Designing a minibinder against a bacterial GntR family regulator

The target is a bacterial transcriptional regulator of the GntR family: MRKKAGKQDEPVAQAGDDPTQPADATSSDQEIYERIVTAIMEHRLPPGTKLGEDKLAKIFGASRARVRQVLARLALERIVVLHPNRGAFIAEPTVEEAREVFEVRQPLEALVVRRVIDKADPRIIARLREHVQAEEDARAARDRRAIIRLSGEYHVLLAELSGSTLAARLMHELASLTCLIIFLYDAPSVPACRDQEHAEITQALADGNEAEAIRLMAEHLEHVEACLDLKRARPEELDLEAALAG

The starting binder has 74 residues: MSLEEKLERLMEVFEERYAEDNSTARELLERYQYYFREAKEKGDEEMLEELFERFKDAFEFFAEAYGDEPLEEL

Folding the sequences together gives this model.
Amino acid sequence: MRKKAGKQDEPVAQAGDDPTQPADATSSDQEIYERIVTAIMEHRLPPGTKLGEDKLAKIFGASRARVRQVLARLALERIVVLHPNRGAFIAEPTVEEAREVFEVRQPLEALVVRRVIDKADPRIIARLREHVQAEEDARAARDRRAIIRLSGEYHVLLAELSGSTLAARLMHELASLTCLIIFLYDAPSVPACRDQEHAEITQALADGNEAEAIRLMAEHLEHVEACLDLKRARPEELDLEAALAG
Amino acid sequence: MSLEEKLERLMEVFEERYAEDNSTARELLERYQYYFREAKEKGDEEMLEELFERFKDAFEFFAEAYGDEPLEEL
């Protein structure tokens, strides 16, 4: 069982040397990063959207240099693409990249499930059930943005609770990419995935049933992928001669 | 307005606002134009309702991202 070593607050952090009032207008690198990722996971920043440095600096009350650092971090995670002289853009994963994300997620999620089972910590299960309840509440409220975000965050939380810092970082990147992939490739002719899948996985974890938890997770990922139109690979500039022959 | 007319209007506004400057918007529009033609030819009202709801969601995401007003009831 992974115990977050993170401390909430220290009394020293609360102590104010009251220098100025405008200090609350400045966002830290981590705060800017988190707000951008949350917007991506909620589909508030669609794929291909330009992220203007000046506009972001104004929104966050931060220097352009700080915004550039955050954008560079997002680019290393493949969530943003930096184009010389054109700026930063939300990533647009290709069909091939989308397939790779699901291929990598399969073994990563299985590893994370095994680690959580091995911890056998009822506090992990309580945290996961709390998250599943938030998912159910968002569905009852018909809060589509929260539904999308919380669905991806289930997997990130699971990886964090597994105690693997590397798995948690990888899962965060893959879940963010999956949100973009769903935006790009969601297929209207395929019914939405079942609402209960995270609850079922969480119950299998609670039962200590490793084989069932792994099976349910694999099926969940297959259902998410099956909801996507990934069979229509678009060849770049394909067949200009055929298009012009008519 | 019929469902078909509502969807056509939504796609027209989406094209005007987003499809010139955003390749994802252009691709999304082209896919929905194809799905719309198929559903219309088949008289598949259930698919038309699904297309309208999904495209309206996509429109609202772009409108929020670009700071535009959401499209009011059509």

The site includes the target's hydrophobic Phe183 and Leu184, loops carrying Pro46 to Gly48 and Asp186 to Ser189, and the charged Glu92, Arg144, Arg145 and Asp229. The binder meets it mainly with its second and third helices.

Every structure and effect here is predicted, and no binding measurements are involved. Each round edits the reference, meaning the best design so far.

Round 1. What happens with E50Q/A58K, both in the binder's third helix?

Result: Predicted binding is greatly improved, and this becomes the reference. Ala58 has no stable partner, whereas Lys58 lies against the target's Phe183, hydrogen bonds to its backbone and forms a salt bridge with Asp186. Gln50 only grazes Pro188, where Glu50 rested. The binder's Leu28 also gains Phe183 and Leu184, and its Arg31 shifts a hydrogen bond from the backbone of Leu184 to that of Asp229. A longer side chain at 58 may fill unused space, but neither edit is tested alone.

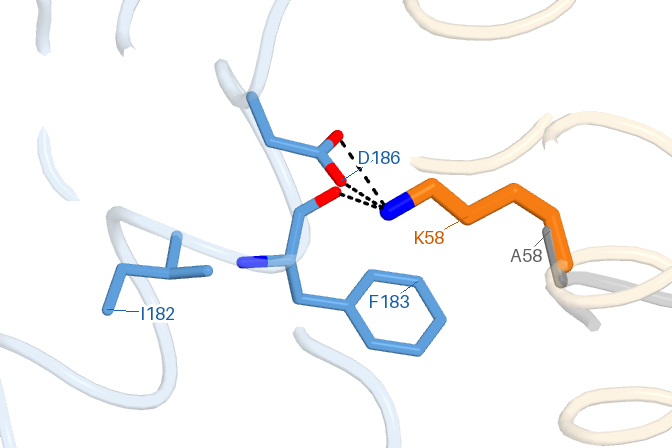
A58K beside the target's Ile182, Phe183 and Asp186, with the old side chain gray, the new one orange and target residues blue. Throughout, dashed lines are the polar contacts of just the one model drawn; some don't hold up in repeat predictions, and the text doesn't count them.

Round 2. What does T24A do, early in the second helix?

Result: The design scores far above the reference and replaces it. Ala24 gives up threonine's side-chain hydrogen bonds to the target's Pro47 and Glu92, and its contact with Leu184. It nestles against Pro47 and Glu92 and keeps its backbone bond to Glu92, while the binder's Asn22 now bonds to the Pro47 backbone. A smaller side chain probably lets this end of the helix seat better.

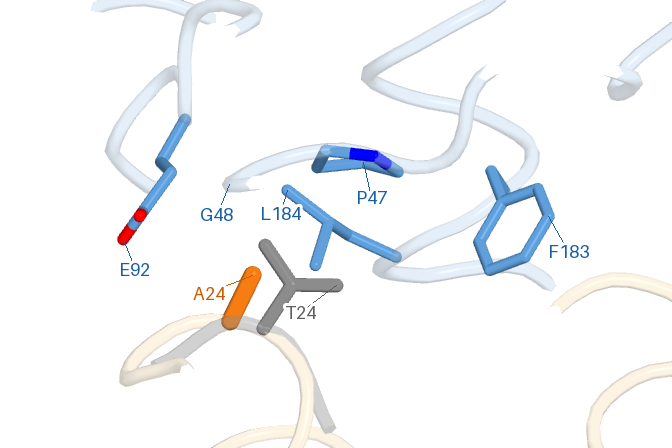
T24A beside the target's Pro47, Gly48 and Glu92.

Round 3. How does K58I/F61R fare in the third helix?

Result: Predicted binding is about unchanged, so the reference stays. Ile58 loses lysine's polar bonds and only brushes the target's Phe183. Arg61 keeps His43 and Phe183, adding a hydrogen bond to His43 but losing Arg145. Unless the edits offset each other, the bonds of Lys58 are dispensable.

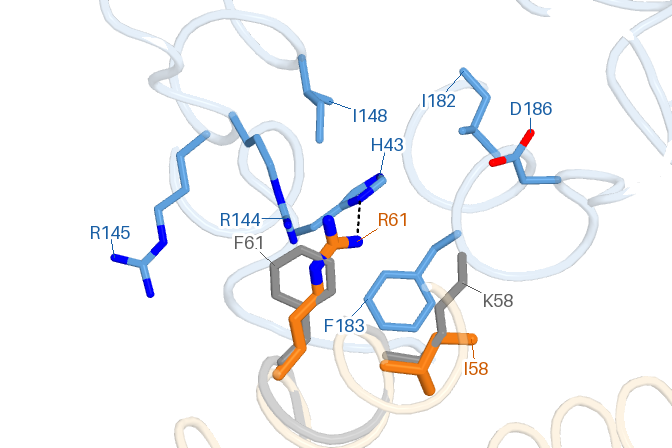
K58I/F61R with the target's His43, Arg145, Phe183 and Asp186.

Round 4. What about E27F/M47F/L51V, spanning the second and third helices?

Result: The design is more likely to bind, by the model, and becomes the reference. Glu27's salt bridge with the target's Arg234 gives way to a ring lying against Leu184, Tyr185, Arg234 and Pro235. Phe47 keeps Ser189 but loses Pro188, which Val51 still touches. Covering nonpolar surface with Phe27 is a plausible cause, though its share is not isolated.

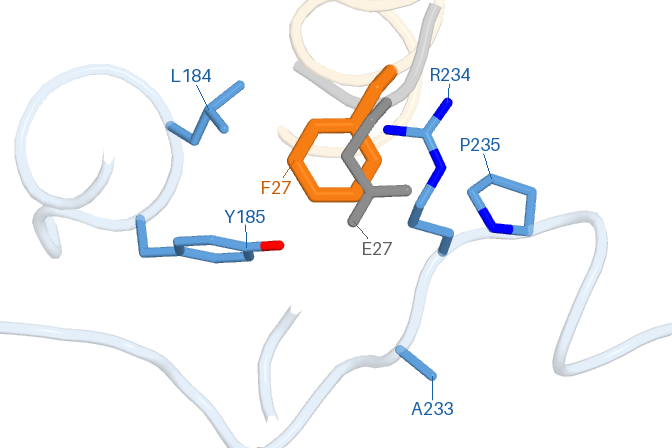
E27F among the target's Leu184, Tyr185, Arg234 and Pro235.

Round 5. What follows from E49R/D57E/F61Y, all in the third helix?

Result: It scores level with the reference and is not kept. Position 49 has no lasting target contact either way. Glu57 preserves aspartate's salt bridge with the target's Arg144, and Tyr61 meets His43, Arg145 and Phe183 just as phenylalanine does.

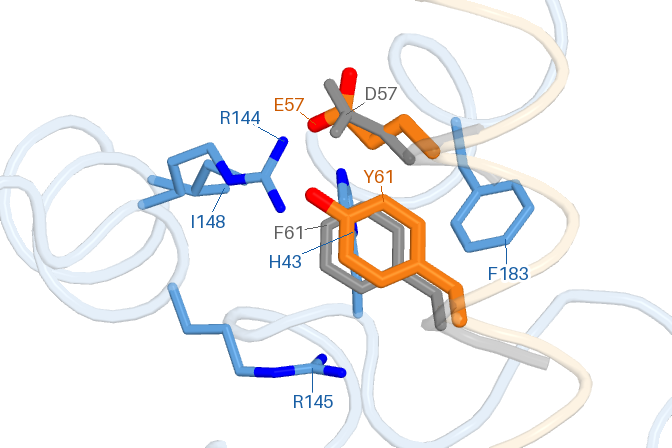
D57E/F61Y with the target's His43, Arg144, Arg145 and Phe183.

Round 6. What does A24Y do in the second helix?

Result: Predicted binding is sharply reduced, and Ala24 stays. Tyr24 reaches the target's Pro46, Phe183 and Leu184 as well as Pro47, but loses the backbone bond to Glu92. The binder's Asn22 also loses its bonds to Pro47 and Gly48. The bulky ring seems to pry this segment out of place.

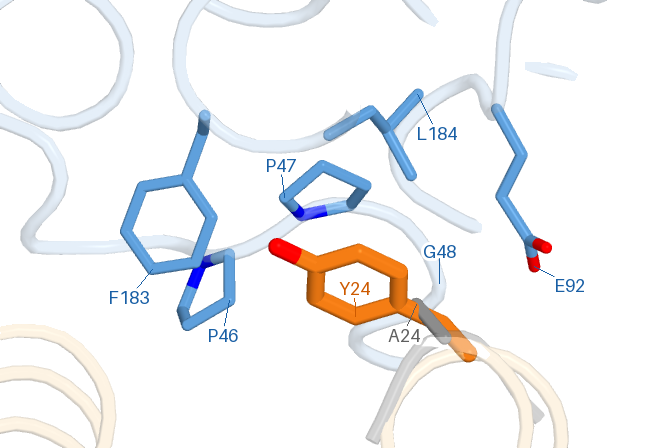
A24Y beside the target's Pro46, Pro47, Glu92 and Phe183.

Round 7. How about F14W/F52Y/A63V, in the first and third helices?

Result: The model finds binding about as likely as before, and the reference stands. None of these positions steadily touches the target, before or after.

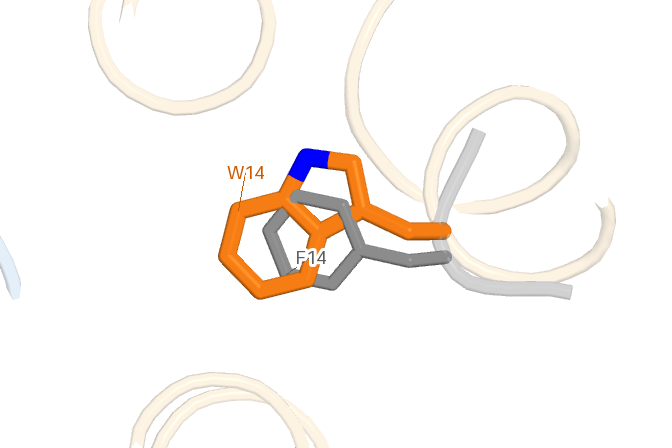
F14W, with no target residue near enough to draw.

Round 8. What does D57E do alone?

Result: Predicted binding is essentially unchanged, and Asp57 stays. The longer glutamate keeps the salt bridge and leans on the target's Arg144, but also approaches the negative Asp186, which may cancel any gain.

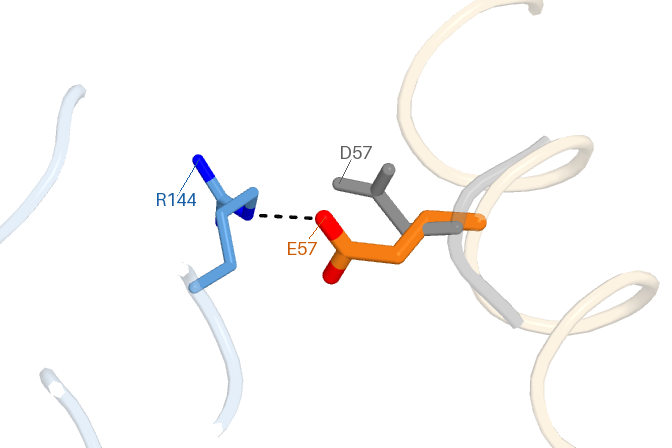
D57E beside the target's Arg144.

Round 9. What happens with Y34G/D57E/F61Y, which includes a second-helix edit?

Result: The design scores about even with the reference, which stays. Gly34 loses tyrosine's hydrogen bond and packing with the target's Arg232. Glu57 scarcely reaches Arg144, while Tyr61 gains a hydrogen bond to it. The contacts of Tyr34 appear expendable in this combination.

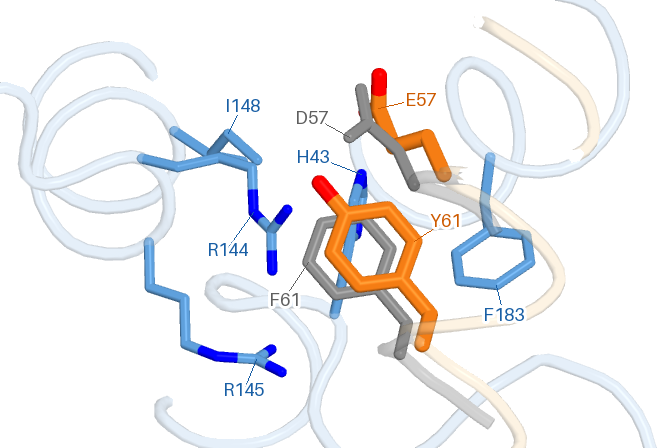
D57E/F61Y near the target's His43, Arg144 and Phe183.

Round 10. Where does R31W/F47Q/R54I land, with edits in both contacting helices?

Result: It scores below the reference and is dropped. Trp31 lies against the target's Tyr185, Asp229 and Arg232 but lacks arginine's salt bridge to Asp229. Ile54 keeps Pro188 while losing the salt bridge to Asp186 and bonds to the Ala187 and Val190 backbone. Gln47 touches Pro188 and hydrogen bonds to Ser189, and the binder's Ala24 loses its bond to Glu92. Lost polar pairings may outweigh the new contacts, but no single edit can be blamed.

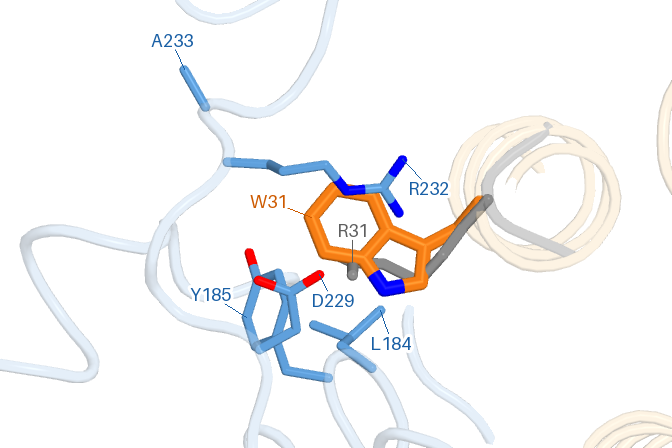
R31W with the target's Tyr185, Asp229 and Arg232.

Round 11. What of D57E/F61Y as a pair?

Result: Predicted binding holds steady, and the reference is retained. Glu57 still pairs with the target's Arg144, and the ring at 61 keeps the same neighbours.

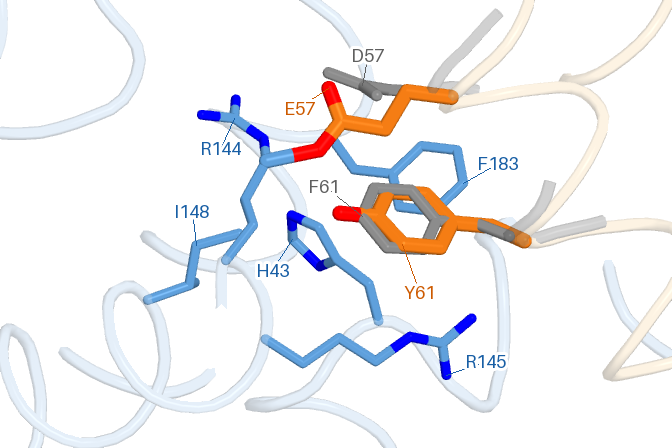
D57E/F61Y beside the target's Arg144, Arg145 and Phe183.

Round 12. How does A24I/Q50Y/F62L fare, across the second and third helices?

Result: The design is less likely to bind, by the model, and is set aside. Ile24 touches the target's Leu184 but loses Pro47 and the backbone bond to Glu92, and the binder's Asn22 again lets go of Pro47 and Gly48. Tyr50 keeps only Pro188, and Leu62 keeps Pro46 but loses Phe183. Crowding at 24 would fit the threonine and tyrosine results, although the other edits may contribute.

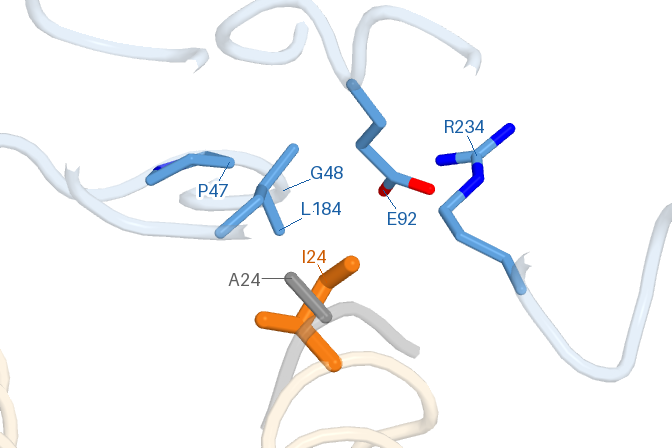
A24I with the target's Pro47, Gly48, Glu92 and Leu184.

Round 13. And F61Y by itself?

Result: It scores about the same, so Phe61 stays. Either ring rests on the target's His43, Arg145 and Phe183, and the added hydroxyl finds no steady partner there.

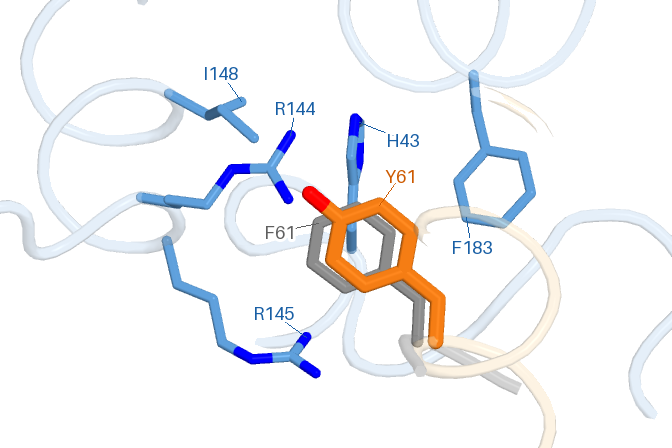
F61Y among the target's His43, Arg145 and Phe183.

Round 14. What comes of Q50E/R54G/D57E, along the third helix?

Result: Predicted binding is about unchanged, and the edits are not carried forward. Glu50 keeps the target's Pro188 and Ser189, and Glu57 keeps Arg144 while nearing Asp186. Gly54 loses all of arginine's contacts with the loop from Asp186 to Val190, but also its unfavorable closeness to the positive Arg144. The contacts do not fully explain why the loss costs so little.

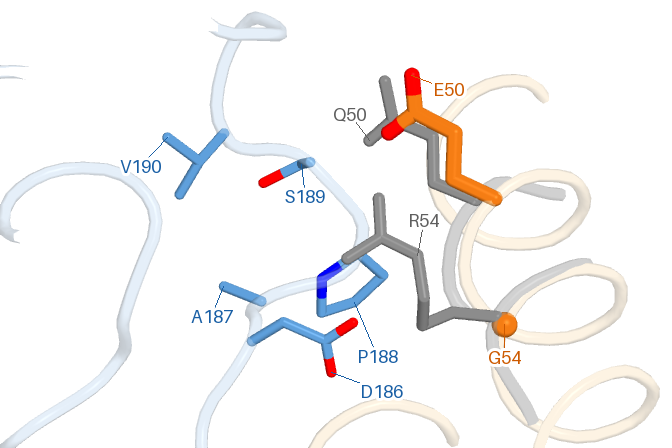
Q50E/R54G along the target's Asp186, Pro188 and Ser189.

Round 15. What does F27V/Y35F/R54V do across the two contacting helices?

Result: Predicted binding is reduced, and the reference stands. Val27 no longer reaches the target patch around Leu184 and Tyr185. Phe35 touches Pro188 and Asp229 but lacks the hydroxyl that bonded to Asp229, and Val54 retains only Pro188. Since glycine at 54 is tolerated in round 14, the edits at 27 and 35 are the likelier causes.

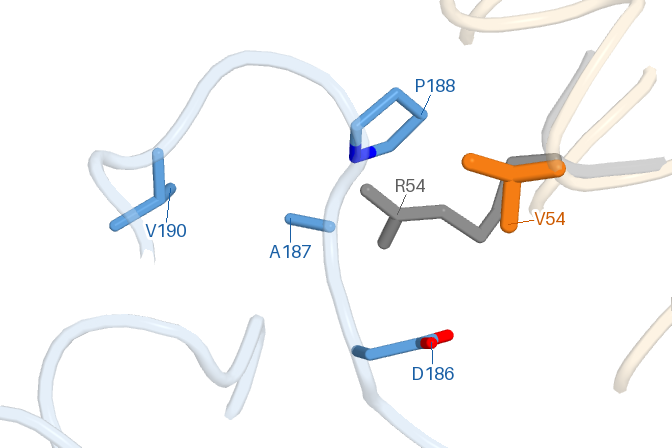
R54V beside the target's Asp186, Ala187, Pro188 and Val190.

The best design is the reference from round 4, which carries T24A/E27F/M47F/E50Q/L51V/A58K and scores far above the start, with a confidently predicted interface: MSLEEKLERLMEVFEERYAEDNSAARFLLERYQYYFREAKEKGDEEFLEQVFERFKDKFEFFAEAYGDEPLEEL

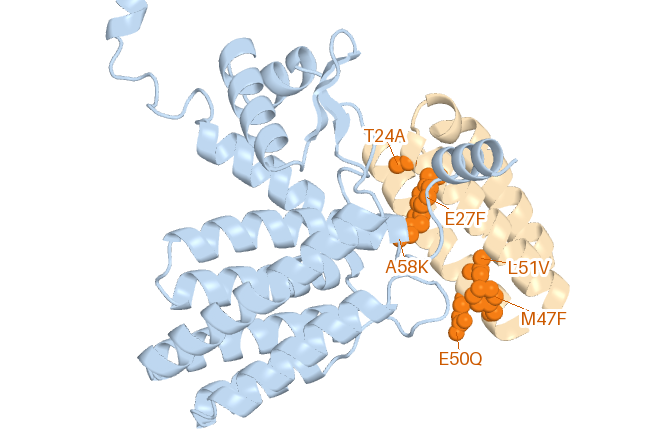
The final complex, with the target pale blue, the binder pale orange and side chains that differ from the start as orange spheres.

What, then, does this target want from a binder? Most clearly, the predictions favor a small residue at binder position 24, where alanine leaves its own backbone bonded to the target's Glu92 and the binder's Asn22 bonded to Pro47 and Gly48. Combined edits suggest a large aromatic at 27 for the patch around Leu184 and Tyr185, and something longer than alanine at 58 beside Phe183. The favored design also covers Phe183 with its Leu28, Phe61 and Phe62, and offers Arg31 and Tyr35 as polar partners for Asp229.

The predictions tolerate either acid at 57, phenylalanine or tyrosine at 61 and, in the combinations tried, glycine at 34 or 54. They disfavor bulk at 24 and, less certainly, shrinking 27 or 62 or removing the polar groups at 31 and 35.